# Side-chain substitutions in a minibinder against a Chryseobacterium C39 peptidase domain

The binder covered a surface that combined aromatic and aliphatic side chains, charged helical residues and exposed loop backbone. This surface belonged to a cysteine peptidase family C39 domain-containing protein from Chryseobacterium.

Target sequence: MSCAAACLRQLAKDNGMEFEEEIIRNFARTTEETGTYPDGMIDAMKEIFKDFNIDFGMKFNPKMTDIDMAKKLSEEGSWVAFVLPKNSSTQHAIIVDKIIDNKVYVRDPWPSIDSKKGTIGIMDLDEFEYIWKYAQNWCFRVINKK

Starting binder, 63 residues: MTREEKKREIAERFAEMLEEYRDRAENDPDFSQEDEEEYLRKMSRLFRENGDPELYRRLFGIY

Computed backbone of the complex, before any changes:
Amino acid sequence: MSCAAACLRQLAKDNGMEFEEEIIRNFARTTEETGTYPDGMIDAMKEIFKDFNIDFGMKFNPKMTDIDMAKKLSEEGSWVAFVLPKNSSTQHAIIVDKIIDNKVYVRDPWPSIDSKKGTIGIMDLDEFEYIWKYAQNWCFRVINKK
Amino acid sequence: MTREEKKREIAERFAEMLEEYRDRAENDPDFSQEDEEEYLRKMSRLFRENGDPELYRRLFGIY
Repeated sequence: MSCAAACLRQLAKDNGMEFEEEIIRNFARTTEETGTYPDGMIDAMKEIFKDFNIDFGMKFNPKMTDIDMAKKLSEEGSWVAFVLPKNSSTQHAIIVDKIIDNKVYVRDPWPSIDSKKGTIGIMDLDEFEYIWKYAQNWCFRVINKK
Repeated sequence: MTREEKKREIAERFAEMLEEYRDRAENDPDFSQEDEEEYLRKMSRLFRENGDPELYRRLFGIY
């Protein structure tokens, strides 16, 4: 099952839209064998959020740390992060909702190898920075209505 | 070419694309979301067309 499609379903609900997860998997071309490719993620977002401005990409900035970037993104709204949990052989998708007092509040719709986050979870900011960096600081988010 | 040689070649090609992308994202003020999308699609295509599923899952894929 794809954590990416589950994250997009939740993000759609946050913005007043209801999609069956299977429909989202079809938009993303998700398979049991390979999961969801980032280009499929973009294609699904363009279908789901076609009336919205969206943002995606590796969030590197030479003028701020990865921690400061994550805080900035979180102040602007919820966003999907790709992460590579320690000792995991595959990347995982989670929603970051807020960062307060060096804690990252997340929605993890699917368990990962290193995850206790089948629902709402909290992780240390240093841990998040590490696993986000090893997944190349990917971010996928909805900005606003067009 | 052996399976292991092929895996190494794909991993090297991916690393080169990722390094270039990262450099542009960090250092090019004109790097746009369209450029982001182009790199992301190139990297995805690399694995769709040439990659071993296990290698893809380790380096790029999401479940």

All structures and binding changes came from computational prediction, not measurement. Each variant carried substitutions in the binder and was compared with the reference, the best design up to that point.

## 1. E37S and I62L

This variant was a poorer predicted binder. Binder Glu37 had formed a salt bridge with target Lys46 and packed against Ile42 and Phe56, which the short serine only grazed. Leucine at 62 reached target Ala4 but lost the backbone hydrogen bond to Thr36. Either loss could have been responsible.

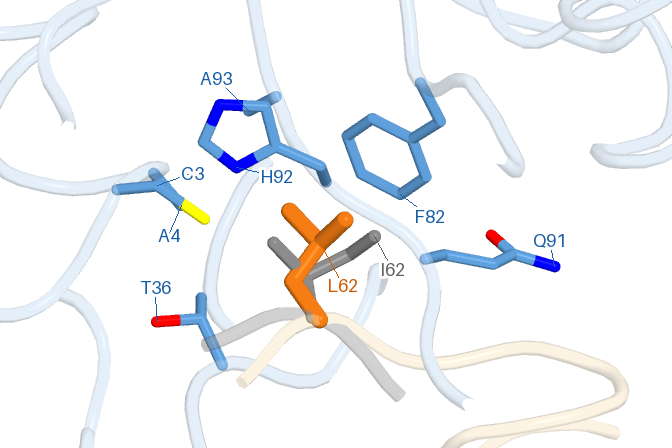
I62L near target Thr36, Phe82 and His92, with the old side chain gray, the new one orange and target residues blue. Here and below, any dashes link polar atoms that lie close in one sampled model; a bond that most other predictions lack is treated as absent in the text.

## 2. L18K and L40I

Computed binding stayed about level. Lysine at 18 exchanged packing on target Met58 and Gln136 for a hydrogen bond to Gln136. The β-branched isoleucine at 40 kept target Ile42 and Trp138 and added Pro38 and Phe56. Neither substitution was retained.

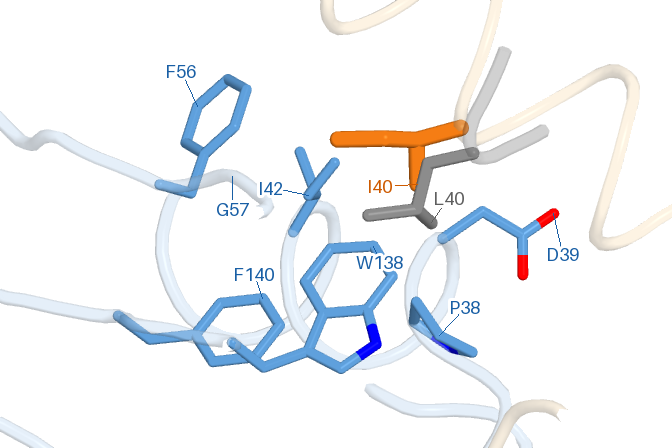
L40I among target Pro38, Ile42, Phe56 and Trp138.

## 3. R22N and F60L

These substitutions were predicted to destabilize the complex. Asparagine at 22 removed a positive charge near target Lys133, but also gave up the arginine's packing on target Phe60. Leucine at binder position 60 lost contact with target Pro38. The reduced packing may have outweighed any electrostatic relief.

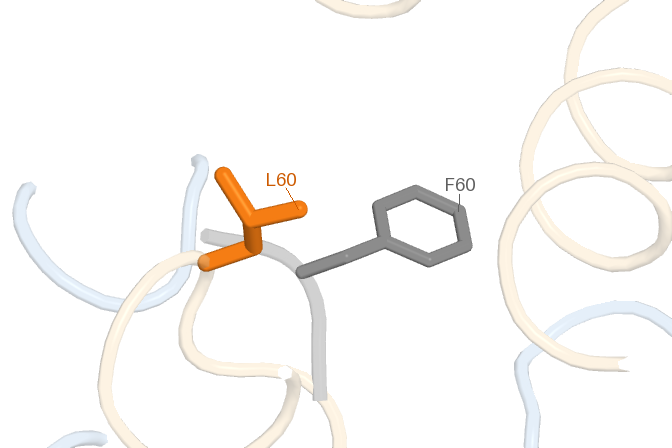
F60L, with the old binder laid onto the new pose and no target residue close enough to be drawn.

## 4. R41M and Y56R

The variant scored below the reference. Methionine at 41 packed on target Asp39 and Ile42 but could not replace the arginine's salt bridge to Asp43. Arginine at 56 still touched target Tyr37, without the tyrosine's packing on Thr34 or hydrogen bonds to the Thr36 and Tyr37 backbone. The two effects could not be separated.

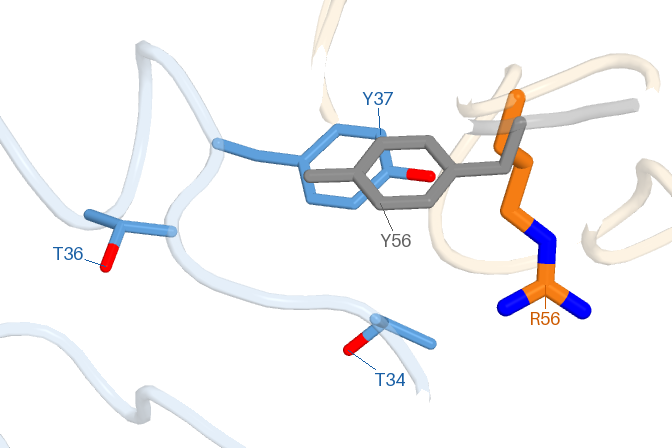
Y56R beside target Thr34, Thr36 and Tyr37.

## 5. Y21F and S44W

This design was expected to be a much weaker binder. Without its hydroxyl, binder residue 21 lost a hydrogen bond to the target Met58 backbone, and its packing on Trp138 also disappeared. Tryptophan at 44 lay against target Tyr37, Pro38 and Asp39 but forfeited the serine's bond to the Asp39 backbone. Its bulk may also have displaced binder Arg48, which left target Tyr37.

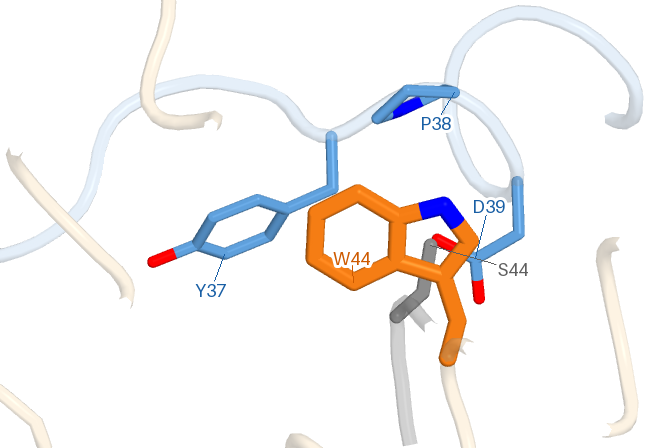
S44W against target Tyr37, Pro38 and Asp39.

## 6. L40I and L59H

Computed binding went up, and this variant became the reference. Binder Ile40 again extended its nonpolar contacts to target Pro38 and Phe56. Histidine at 59 merely brushed target Gln91 and Gln136, so its contacts explained little. The wider packing at 40 was a plausible cause, although L40I had brought no net gain alongside L18K.

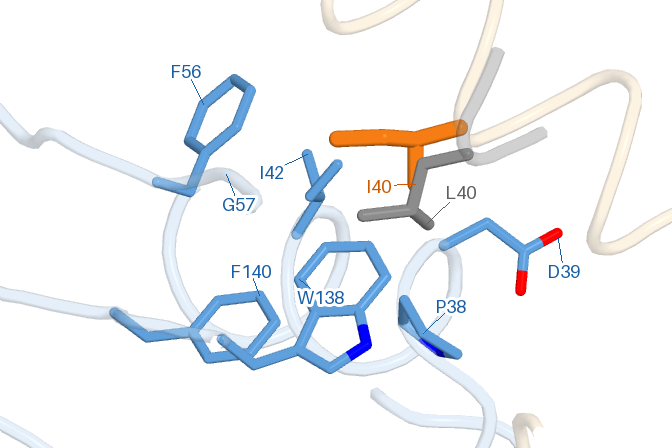
L40I with target Pro38, Ile42, Phe56 and Trp138.

## 7. L18K and I62A

The variant scored level with the reference and was set aside. Binder Lys18 kept its contact with target Met58 while packing on and hydrogen-bonding to Gln136. Alanine at 62 packed on target Phe82 and His92 and preserved the backbone bond to Thr36, suggesting that a large side chain was unnecessary there.

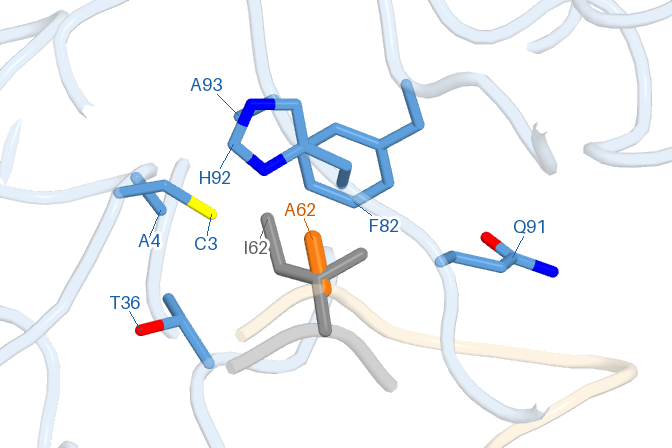
I62A near target Thr36, Phe82 and His92.

## 8. E26Y and R48T

Computed binding went down. Tyrosine at 26 retained contact with target Pro62 but not with target Phe60. Threonine at 48 still packed on target Tyr37 but lost the arginine's salt bridge to Asp39. That charge pair may have been worth more than escaping repulsion from target Arg29.

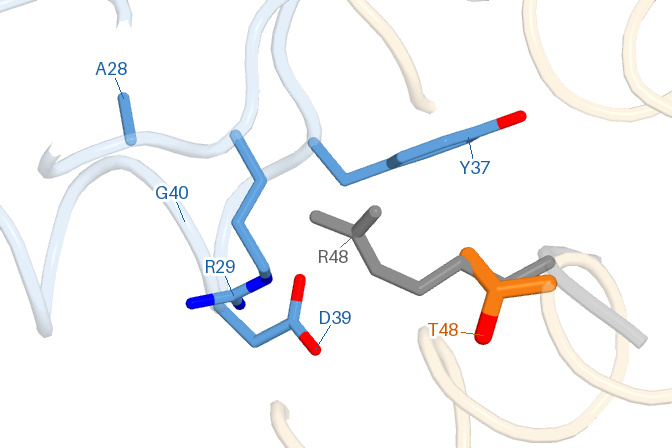
R48T near target Arg29, Tyr37 and Asp39.

## 9. E36A and R57K

This pair was predicted to leave the stability of the complex about unchanged, and was not kept. Binder Glu36 had only skimmed the target in the reference, so alanine had little to lose. Lysine at 57 stayed on target Thr90, while a hydrogen bond to the Glu33 backbone gave way to a main-chain bond with Gln91.

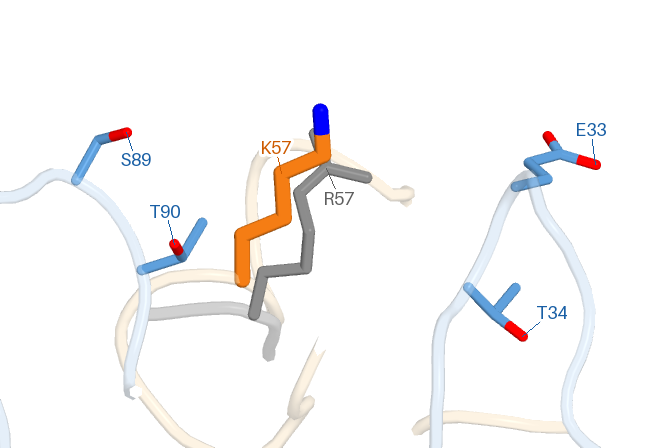
R57K beside target Glu33, Thr34 and Thr90.

## 10. Y56A and I62A

The double alanine variant was a better predicted binder and replaced the reference. Binder Tyr56 had no longer been hydrogen-bonding to the target, and alanine maintained its packing on target Thr34 and Tyr37. Binder Ala62 behaved as in variant 7. Smaller side chains may have let the binder settle closer, consistent with new contacts from binder Ile40 and Ser44 to target Asp39.

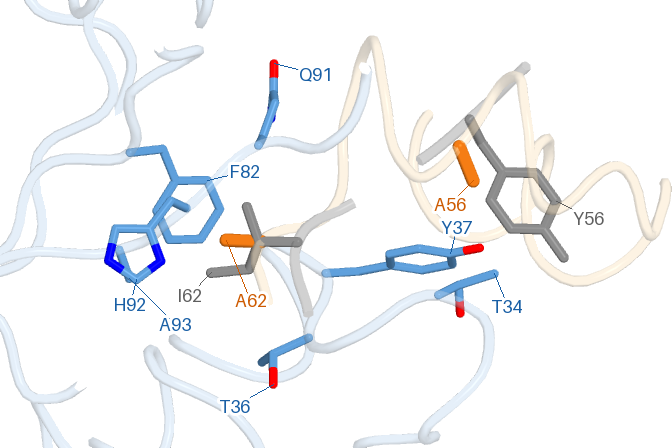
Y56A and I62A with target Thr34, Tyr37, Phe82 and His92.

## 11. F60P and Y63L

A weaker binder was expected from these substitutions. Proline at 60 left target Tyr37 and Pro38 for Gln136. Binder Tyr63 had bonded to the backbone of target Cys3, Glu32, Glu33 and Gln91, whereas leucine made only glancing contacts. Binder Ala62 also lost its bond to target Thr36. Proline's restricted backbone, the smaller terminal residue, or both may have unseated the tail.

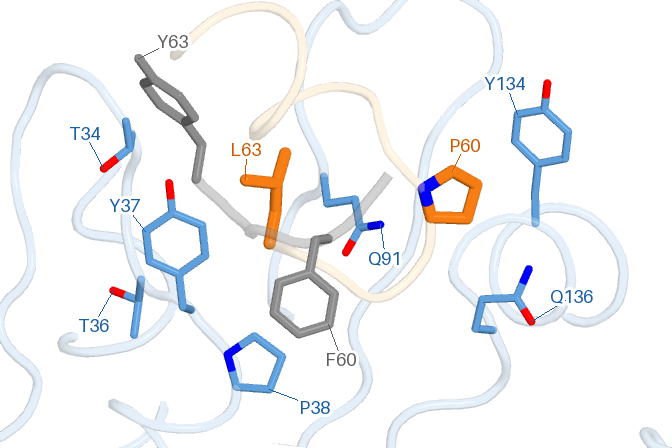
F60P and Y63L near target Tyr37, Pro38 and Gln136, with the old binder laid onto the new pose.

## 12. G61S and Y63R

This variant scored above the reference and took its place. Serine at 61 kept the glycine's backbone bond to target Gln91, adding a hydrogen bond to the Thr34 backbone and packing on Tyr37. Arginine at 63 gave up target Glu32 and Glu33 but preserved the main-chain bonds to Cys3 and Gln91. It also gained a backbone bond to target Ser2 and reached Trp110, whose ring could suit a cationic side chain. Both substitutions may have contributed.

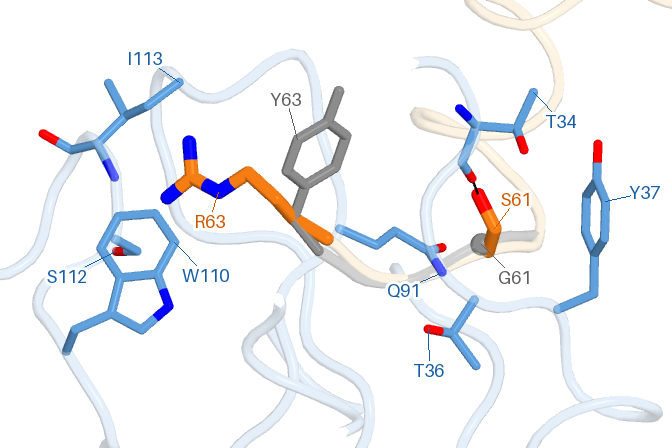
G61S and Y63R among target Thr34, Tyr37, Gln91 and Trp110.

## 13. Y21F and P53H

Computed binding was essentially unchanged, and the reference stood. Phenylalanine at 21 again lost the bond to target Met58, this time trading target Trp138 for Phe60. Histidine at 53 packed on target Glu33 and Thr34, as proline had. Tolerance of Y21F here pointed to S44W as the likelier problem in variant 5.

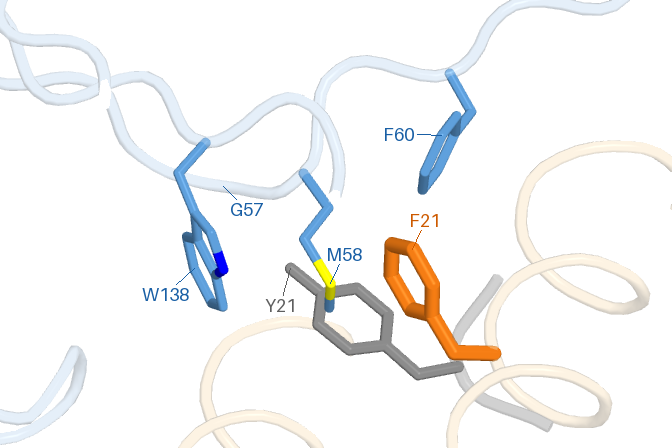
Y21F beside target Met58, Phe60 and Trp138.

## 14. E34D and R57K

The result was an equivalent predicted binder, which was not adopted. Neither acidic residue at binder position 34 made lasting contact with the target. Binder Lys57 reproduced the arginine's interactions with target Glu33, Thr34, Thr90 and Gln91, as suited another long, cationic side chain.

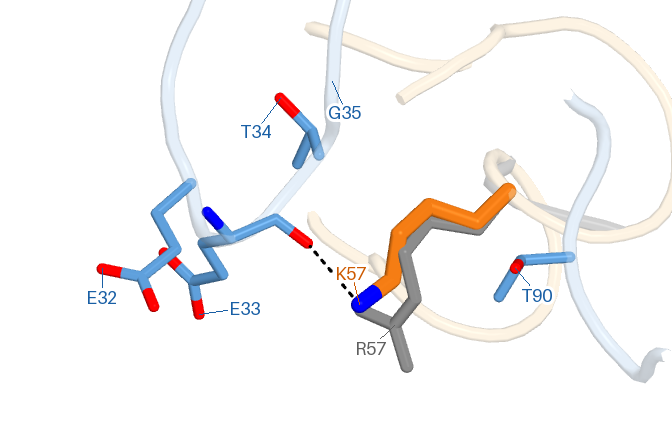
R57K near target Glu33, Thr34 and Thr90.

## 15. Q33M and R57K

This variant scored about the same as the reference, which remained. Methionine at 33 could not make the glutamine's hydrogen bond to the target Ile54 backbone, but packed on Asp55 as well as Phe56, perhaps in compensation. Binder Lys57 again stood in for arginine.

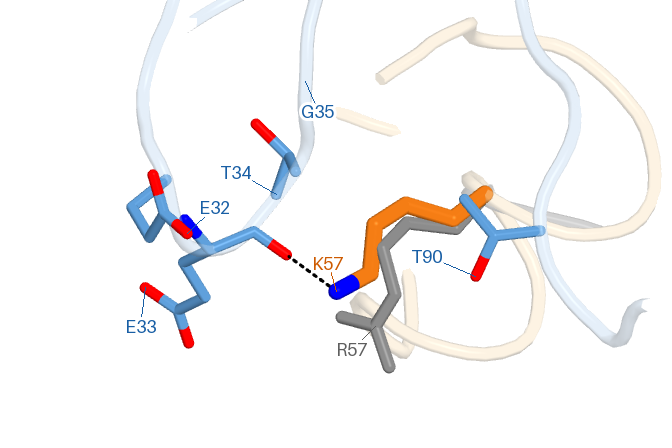
R57K with target Glu32, Glu33, Thr34 and Thr90.

## 16. S32T and F60L

Computed binding hardly moved, and neither substitution was carried forward. Binder position 32 stayed clear of the target. Leucine at 60 matched the phenylalanine's packing on target Tyr37, Pro38 and Trp138. The decline in variant 3 therefore probably reflected R22N or the different tail of that design.

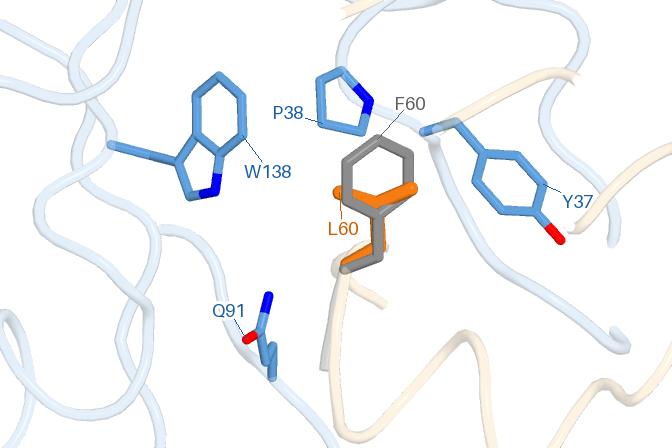
F60L against target Tyr37, Pro38 and Trp138.

## The best design and what the target favored

Variant 12 was the best design, combining L40I, Y56A, L59H, G61S, I62A and Y63R. It was expected to be a much stronger binder than the starting design, and its interface was predicted with confidence.

Final sequence: MTREEKKREIAERFAEMLEEYRDRAENDPDFSQEDEEEYIRKMSRLFRENGDPELARRHFSAR

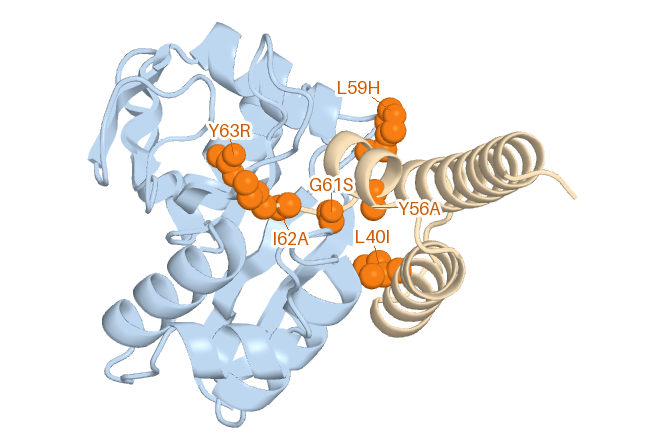
The final complex, with the target pale blue, the binder pale orange and side chains that differ from the start as orange spheres.

Because substitutions came in pairs, preferences at single positions remained inferences. In the binder's second helix, the predictions favored isoleucine at 40 against target Pro38, Ile42, Phe56 and Trp138, and a small hydrogen-bonding residue at 44 beside Asp39. They also favored keeping binder Glu37, Arg41 and Arg48, paired respectively with target Lys46, Asp43 and Asp39. In the first helix, an aromatic residue at 21 covered target Met58, while binder Arg22 and Glu26 lay on target Phe60.

Toward the binder's C terminus, the predictions favored alanine at 56 and 62, serine at 61 and arginine at 63, with the tail's backbone bonded to target Cys3, Thr36 and Gln91. Binder position 57 accepted arginine or lysine, and position 60 accepted phenylalanine or, in the final setting, leucine. The changes to avoid were those that accompanied weaker predicted binding: removing a salt bridge, placing bulk at 44, shortening Arg22, or introducing arginine at 56, proline at 60 or leucine at 62 or 63.